Designing a minibinder against archaeal GrpE

The target is the protein GrpE from Archaea.

Target sequence: MSEDSPEEETVEVTVEEPEVEPEPVDPLTEALQRAETAEKEIAYKEADLQNARKRFAQDRADLVRYGAQHLARRMISVLLDVERGLSTTGDDDGPAAGALRLLHDRLIAELKAAGVVRIEAKGHAFDPSKMEAITTVPASDEHPAGQVIEELEAGFMLHDRVLQASRVVVAA

Starting binder sequence: VRSLLSAIAEAARVIASSPDLSPRTRRIAREVADYAERAKRRRDDSDDDDDDEEIIKVAILLIALLVSVIIAS

In silico complex, binder last:
């Protein structure tokens, strides 16, 4: 007696639908799959929103604790978040992109009024007092030695003080 | 400061009225707009520099929430 029969019989019974490619096209199966997908998407978005609310509460506590210089750095962080959002939605003329541009313009104006300005890095000479070279690449005719080729992270000044150094790629 | 809160409220209202975004995103955006308008009223009722700092803190948090909601949508 071959005990191989249990596996073969189970497989053969299961395989009685083997010629069927995984192509459930009937309306009920398709509707159940759409519902399952929608439920998973809702759960992911709810988790994302919950995480945003938790981060909001923690950021508020940090701001209460650390005062004005911390406030300036948090405003810069939000500006960079807006710029990241614009990069994500920038090809879209939708309301999200418009809302982000409105906030971006206002944040820039408020930072400038407070004395916070962005360090101009790309295309300028590397300045180690304001910038940190993360990577170097060989100099070329187009990028002479000592020139900033690309800004990896934006830097900011408060009046004449560096709040955040630019992080850059420099031609060497 | 007051113009930053106005920009937040306007941006939030734009998002809240967009039919392309989920009902949850629109609801959160309406809450942000309402919060920004209330913060504007508190600023208008005060002429203290300490209130301006608190208003900026609120504005920062509202923008962060709004960006997070937009990205999640």
């Amino acid at each position: 007696m071959s005990e191989d029969s249990p596996e073969e019989e189970t497989v053969e019974v299961t395989v009685e639908e083997p010629e069927v490619e995984p192509e459930p096209v009937d309306p009920l199966t398709e509707a159940l799959q759409r519902a399952e997908t929608a439920e998973k998407e809702i759960a992911y978005k709810e988790a994302d929103l919950q995480n945003a609310r938790k981060r909001f509460a923690q950021d508020r506590a940090d701001l209460v604790r650390y005062g004005a210089q911390h406030l300036a750095r948090r405003m810069i962080s939000v500006l960079l978040d807006v710029e990241r959002g614009l990069s994500t939605t920038g090809d879209d003329d939708g309301p999200a992109a418009g809302a982000l541009r409105l906030l971006h313009d206002r944040l820039i104006a408020e930072l400038k009024a407070a004395g916070v300005v962005r360090i101009e890095a790309k295309g300028h000479a590397f300045d180690p007092s304001k910038m940190e070279a993360i990577t170097t690449v060989p100099a070329s005719d187009e990028h002479p030695a000592g020139q900033v080729i690309e800004e990896l992270e934006a830097g900011f000044m408060l009046h004449d003080r560096v709040l955040q150094a630019s992080r850059v790629v420099v031609a060497a | 400061v007051r113009s930053l809160l106005s920009a937040i409220a306007e941006a939030a209202r734009v998002i809240a009225s967009s039919p392309d975004l989920s009902p949850r995103t629109r609801r959160i955006a309406r809450e942000v707009a309402d919060y920004a308008e209330r913060a504007k009223r508190r600023r208008d009722d005060s002429d203290d520099d300490d209130d301006d700092e608190e208003i900026i803190k609120v504005a920062i948090l509202l923008i962060a929430l709004l960006v997070s909601v937009i990205i999640a949508s």

Every structure and outcome here is a computed prediction, and none has been confirmed by experiment.

Trial 1. Binder E31, on helix 2, has no steady contact with the target. How is the predicted thermodynamic favourability of binding affected by E31A?

Prediction: It is essentially unaffected, and the starting design remains the running best. A31 also makes no steady contact, which probably explains the tolerance. Binder I8 loses its packing against target L103 at no evident cost.

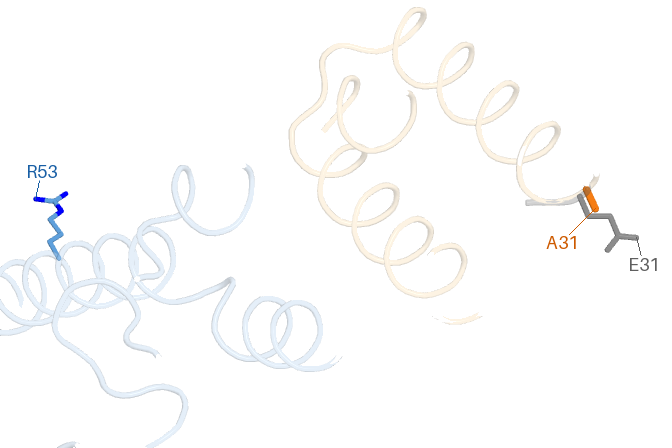
E31A is shown with target R53, with the old side chain in gray, the new one in orange and the target residue in blue. Only one of the repeated predictions is pictured each time, with dashes for its possible hydrogen bonds; the text counts only contacts that most of the models share.

Trial 2. Binder I8, on helix 1, rests against target L103. Should I expect I8W to boost binding?

Prediction: No, expect a decline, so I8 stays. The variant cannot be placed confidently on the target. Tryptophan may be too bulky for the available space.

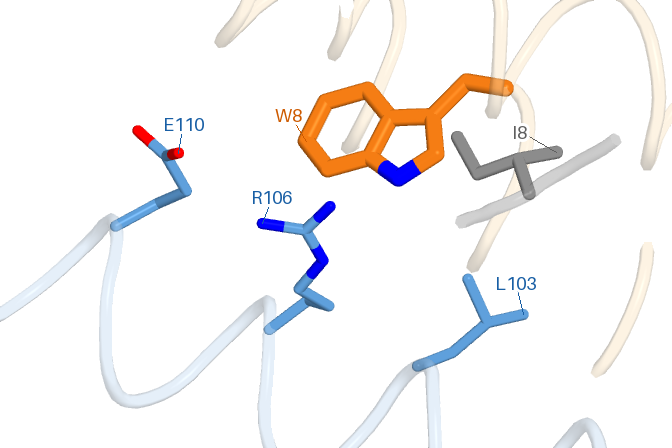
I8W is shown with target L103, R106 and E110.

Trial 3. On binder helix 1, A7 touches target R106, and A11 touches target A99 and L103. Binder V69, on helix 3, has no steady target contact. Would ordering A7I+A11Y+V69Y give me a better predicted binder than I have now?

Prediction: No, a far worse one, and the changes are dropped. No reliable bound arrangement emerges. Large side chains replacing the two alanines could hold the helix away from the target, but no single change can be blamed.

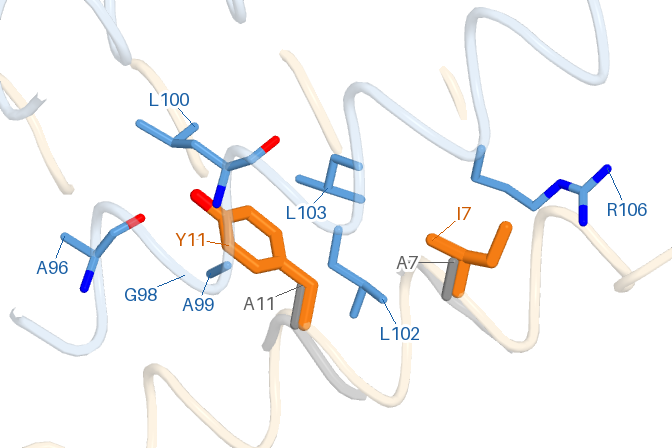
A7I+A11Y is overlaid on the earlier design's pose, near target A99, L102, L103 and R106.

Trial 4. Binder L4, on helix 1, lies against target R106, L107 and E110. How does L4E affect the computed favourability of binding?

Prediction: It goes down, so L4 stays. The variant's position on the target is uncertain. Glutamate plausibly gives up hydrophobic contact while bringing a negative charge near target E110.

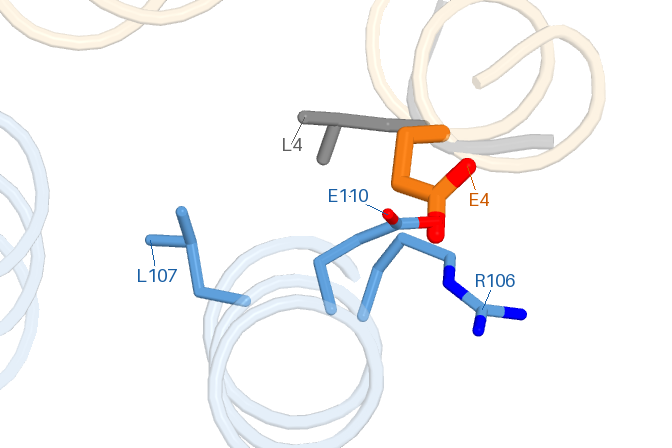
L4E is overlaid on the earlier design's pose, with target R106, L107 and E110.

Trial 5. On binder helix 3, L66 grazes target L103, and V67 meets target D81 and V82. Binder E31 has no steady target contact. Should I expect E31L+L66W+V67R to boost binding?

Prediction: No, expect a decline, and the set is discarded. The new contacts cannot be assigned reliably. Tryptophan may crowd the interface, or charged arginine may fit poorly beside target V82, but their effects are not separated.

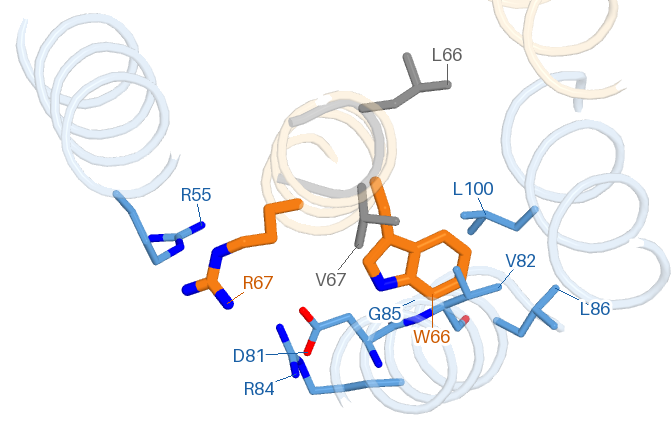
L66W+V67R is overlaid on the earlier design's pose, near target D81, V82, R84 and L100.

Trial 6. Binder S3, on helix 1, touches target R106. Would ordering S3E give me a better predicted binder?

Prediction: Yes, a better binder, which becomes the running best. E3 still touches target R106, and attraction between their opposite charges may outweigh repulsion from nearby target E110. Binder I8 again loses its packing against target L103.

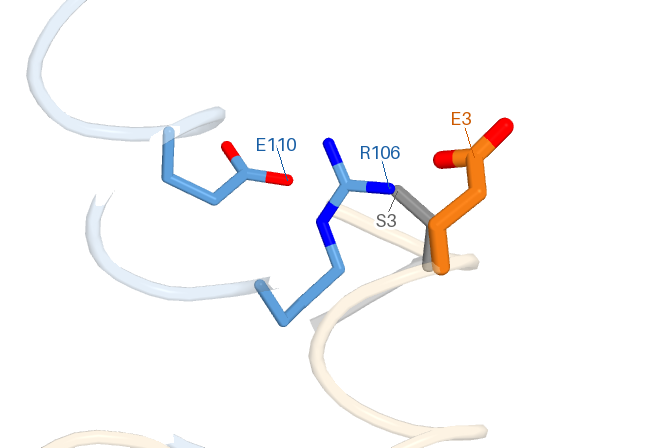
S3E is shown with target R106 and E110.

Trial 7. In the running best, binder K57 on helix 3 contacts target L71. How is the predicted favourability of binding affected by K57R?

Prediction: It is about the same, so K57 stays. R57 keeps the contact and sits near the like charge of target R74. Binder I56 and I60 gain contacts with target M75 and V78, respectively, so added packing and repulsion may cancel.

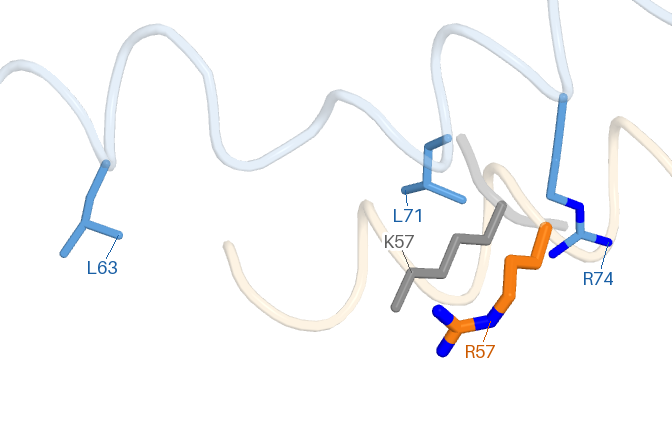
K57R is shown with target L63, L71 and R74.

Trial 8. Binder I63, on helix 3, nestles among target V78, L103 and L107. Should I expect I63T to boost binding?

Prediction: No, expect a decline, and I63 is retained. T63 reaches target V78 and L103 but loses L107. New contacts from binder L65 to target R53 and F56, and from binder V67 to target L100, do not compensate. The smaller, polar threonine probably suits this hydrophobic patch poorly.

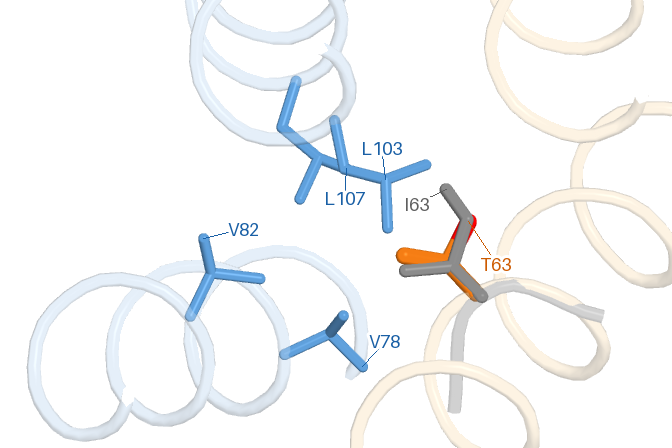
I63T is shown with target V78, V82, L103 and L107.

Trial 9. On binder helix 1, E10 touches target L102, and A11 touches target A99 and L103. Binder L61, on helix 3, meets target F56, D59, R60 and L63. Would ordering E10Q+A11V+L61N give me a better predicted binder?

Prediction: No, a far worse one, so the running best stands. The bound arrangement is uncertain. Valine may crowd position 11, and asparagine may forfeit leucine's hydrophobic contacts, though the loss belongs to all three changes together.

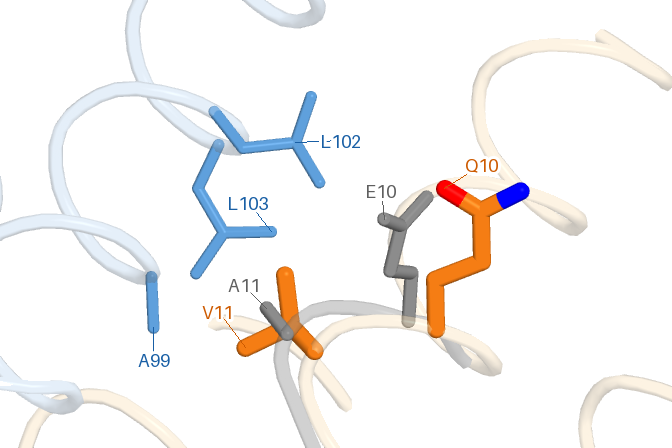
E10Q+A11V is shown with target A99, L102 and L103.

Trial 10. Binder I60, on helix 3, currently contacts target L71, R74 and M75. How does I60L affect the modelled favourability of binding?

Prediction: It goes up, and I60L joins S3E in the running best. L60 keeps target R74 and M75 and trades L71 for V78. Leucine's different branching may fit this surface better, even though binder I15 loses contact with target A96 and binder K57 with target L71.

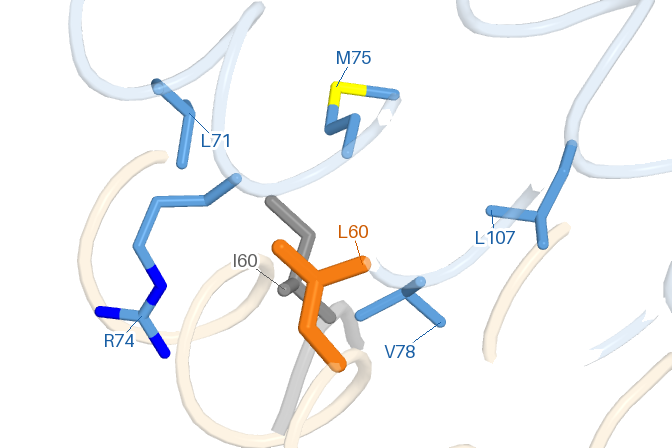
I60L is shown with target L71, R74, M75, V78 and L107.

Trial 11. Binder V14, on helix 1, leans on target P95. Should I expect V14I to boost binding?

Prediction: Yes, a boost is likely, and the change is carried forward. I14 touches target A99 as well as P95. Its extra carbon probably fills a small hydrophobic gap.

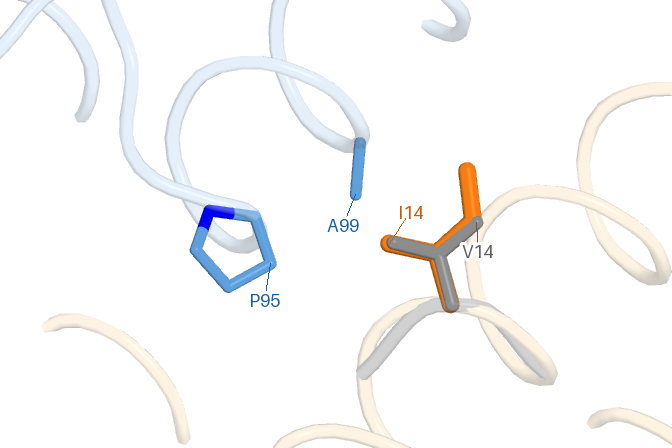
V14I is shown with target P95 and A99.

Trial 12. Binder A39 and R43, on helix 2, lack steady target contacts, while I70 on helix 3 sits against target L100. Would ordering A39L+R43A+I70V give me a better predicted binder?

Prediction: Yes, a better binder, and all three changes enter the running best. L39 and A43 make no steady target contact, V70 only brushes target T89, A96 and L100, and binder K57 gains contact with target R74. These contacts do not clearly explain the gain, and no change can be credited alone.

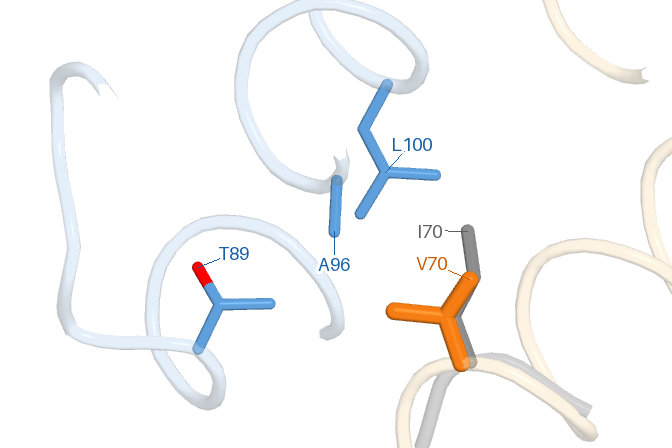
I70V is shown with target T89, A96 and L100.

Trial 13. Binder I8 now only skims target L103. How is the predicted thermodynamic favourability of binding affected by I8V?

Prediction: It is essentially unaffected, so I8 stays. V8 makes the same faint contact. Taken with I8W, this suggests a position that tolerates trimming but has little room for a large ring.

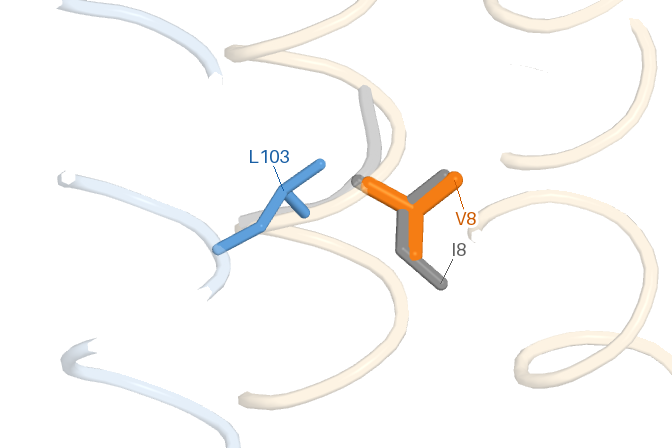
I8V is shown with target L103.

Trial 14. Binder S18, in the loop after helix 1, touches target P95. Should I expect S18D to boost binding?

Prediction: No, expect no real difference, and S18 is kept. D18 retains the contact and adds a hydrogen bond to the backbone of target A96. The cost of drawing a charged group out of water may offset that bond.

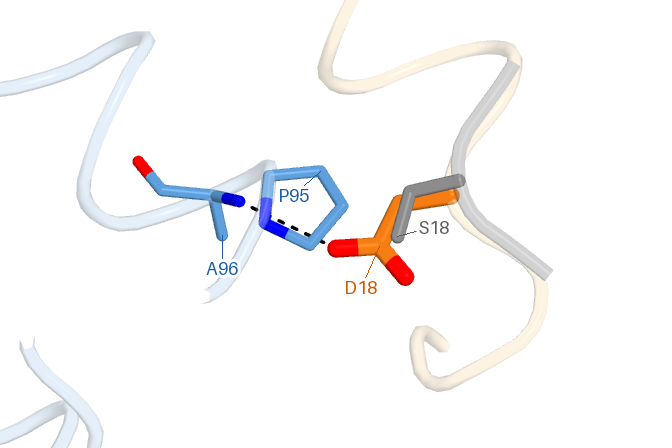
S18D is shown with target P95 and A96.

Trial 15. Binder D34, on helix 2, makes no lasting target contact. Would ordering D34R give me a better predicted binder?

Prediction: No, an equivalent one, and the running best is unchanged. R34 also finds no steady partner, so the charge reversal is probably too remote to matter.

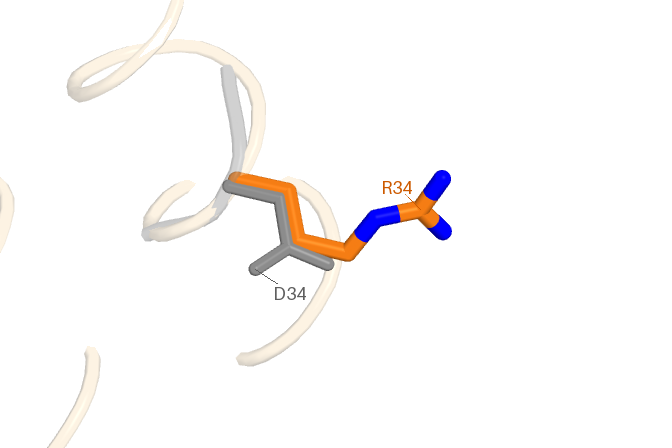
D34R is shown with no target residue close enough to draw.

Trial 16. Binder L4 now rests against target E110. How does L4W affect the computed favourability of binding?

Prediction: It goes down sharply, so L4 stays. W4 touches target R106, L107 and E110, and this broader contact does not explain the loss. Together with L4E, the result suggests that the site prefers a nonpolar side chain of moderate size.

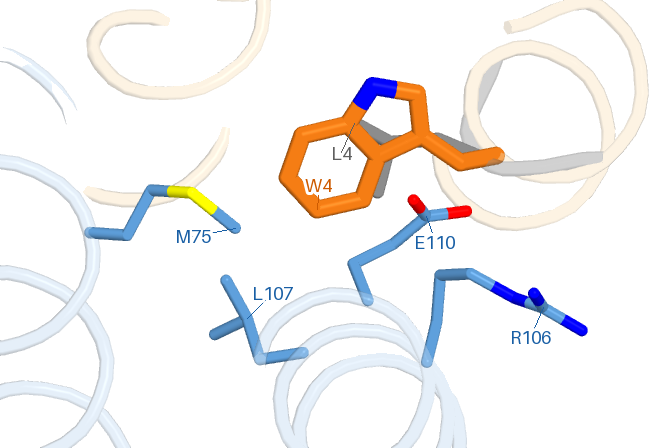
L4W is shown with target M75, R106, L107 and E110, with the old binder overlaid on the new pose.

Trial 17. Binder A64, on helix 3, lightly touches target V78. Binder D45 on helix 2 and S68 on helix 3 have no steady target contacts. Should I expect D45R+A64K+S68Q to boost binding?

Prediction: No, expect about the same, and the set is not adopted. K64 settles against target V78, while R45 and Q68 find no steady partners. The added contact may be worth little, or the changes may offset one another.

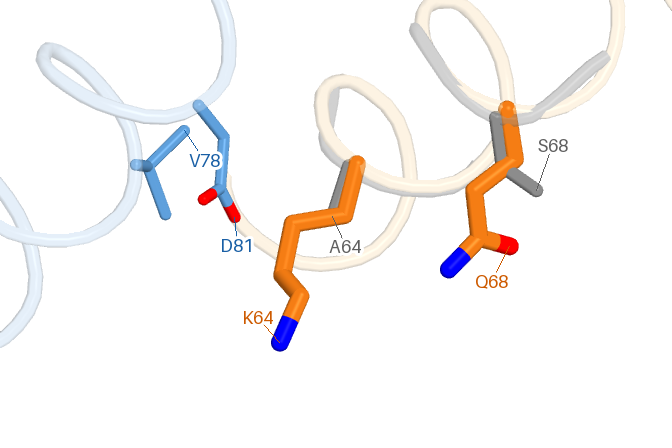
A64K+S68Q is shown with target V78 and D81.

The best design overall carries S3E+V14I+A39L+R43A+I60L+I70V. It is predicted to bind far better than the start, with a confidently modelled interface.

Final binder sequence: VRELLSAIAEAARIIASSPDLSPRTRRIAREVADYAERLKRRADDSDDDDDDEEIIKVALLLIALLVSVVIAS

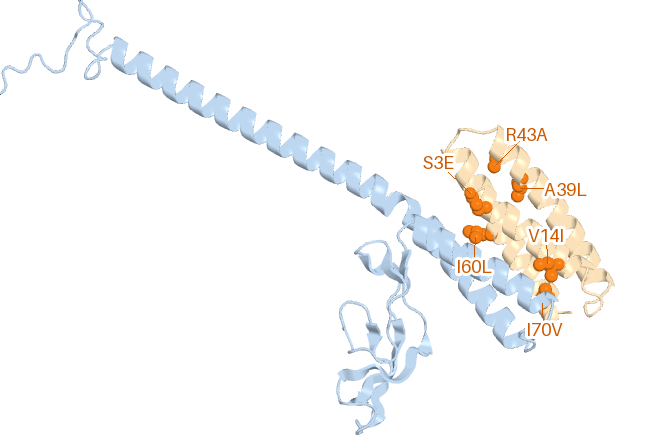
The final complex is shown with the target in pale blue, the binder in pale orange and the side chains that differ from the start as orange spheres.

The predictions favour a largely hydrophobic interface carried by binder helices 1 and 3. On helix 1, they favour glutamate at position 3 beside target R106, leucine at 4, and isoleucine at 14 against target P95 and A99. Small alanines at 7 and 11 look safest, although that evidence comes from combined changes. On helix 3, they favour leucine at 60 against target R74, M75 and V78, and isoleucine at 63 against target V78, L103 and L107. Binder I56, V67 and I71 extend this nonpolar face, and A39L+R43A+I70V is favoured as a set.

The predictions argue against tryptophan at binder positions 4 and 8, glutamate at 4, and a smaller, polar residue at 63. The single changes tried on helix 2 and the extra hydrogen bond from the loop bring no predicted gain, suggesting that a side chain's fit matters more here than simply adding contacts.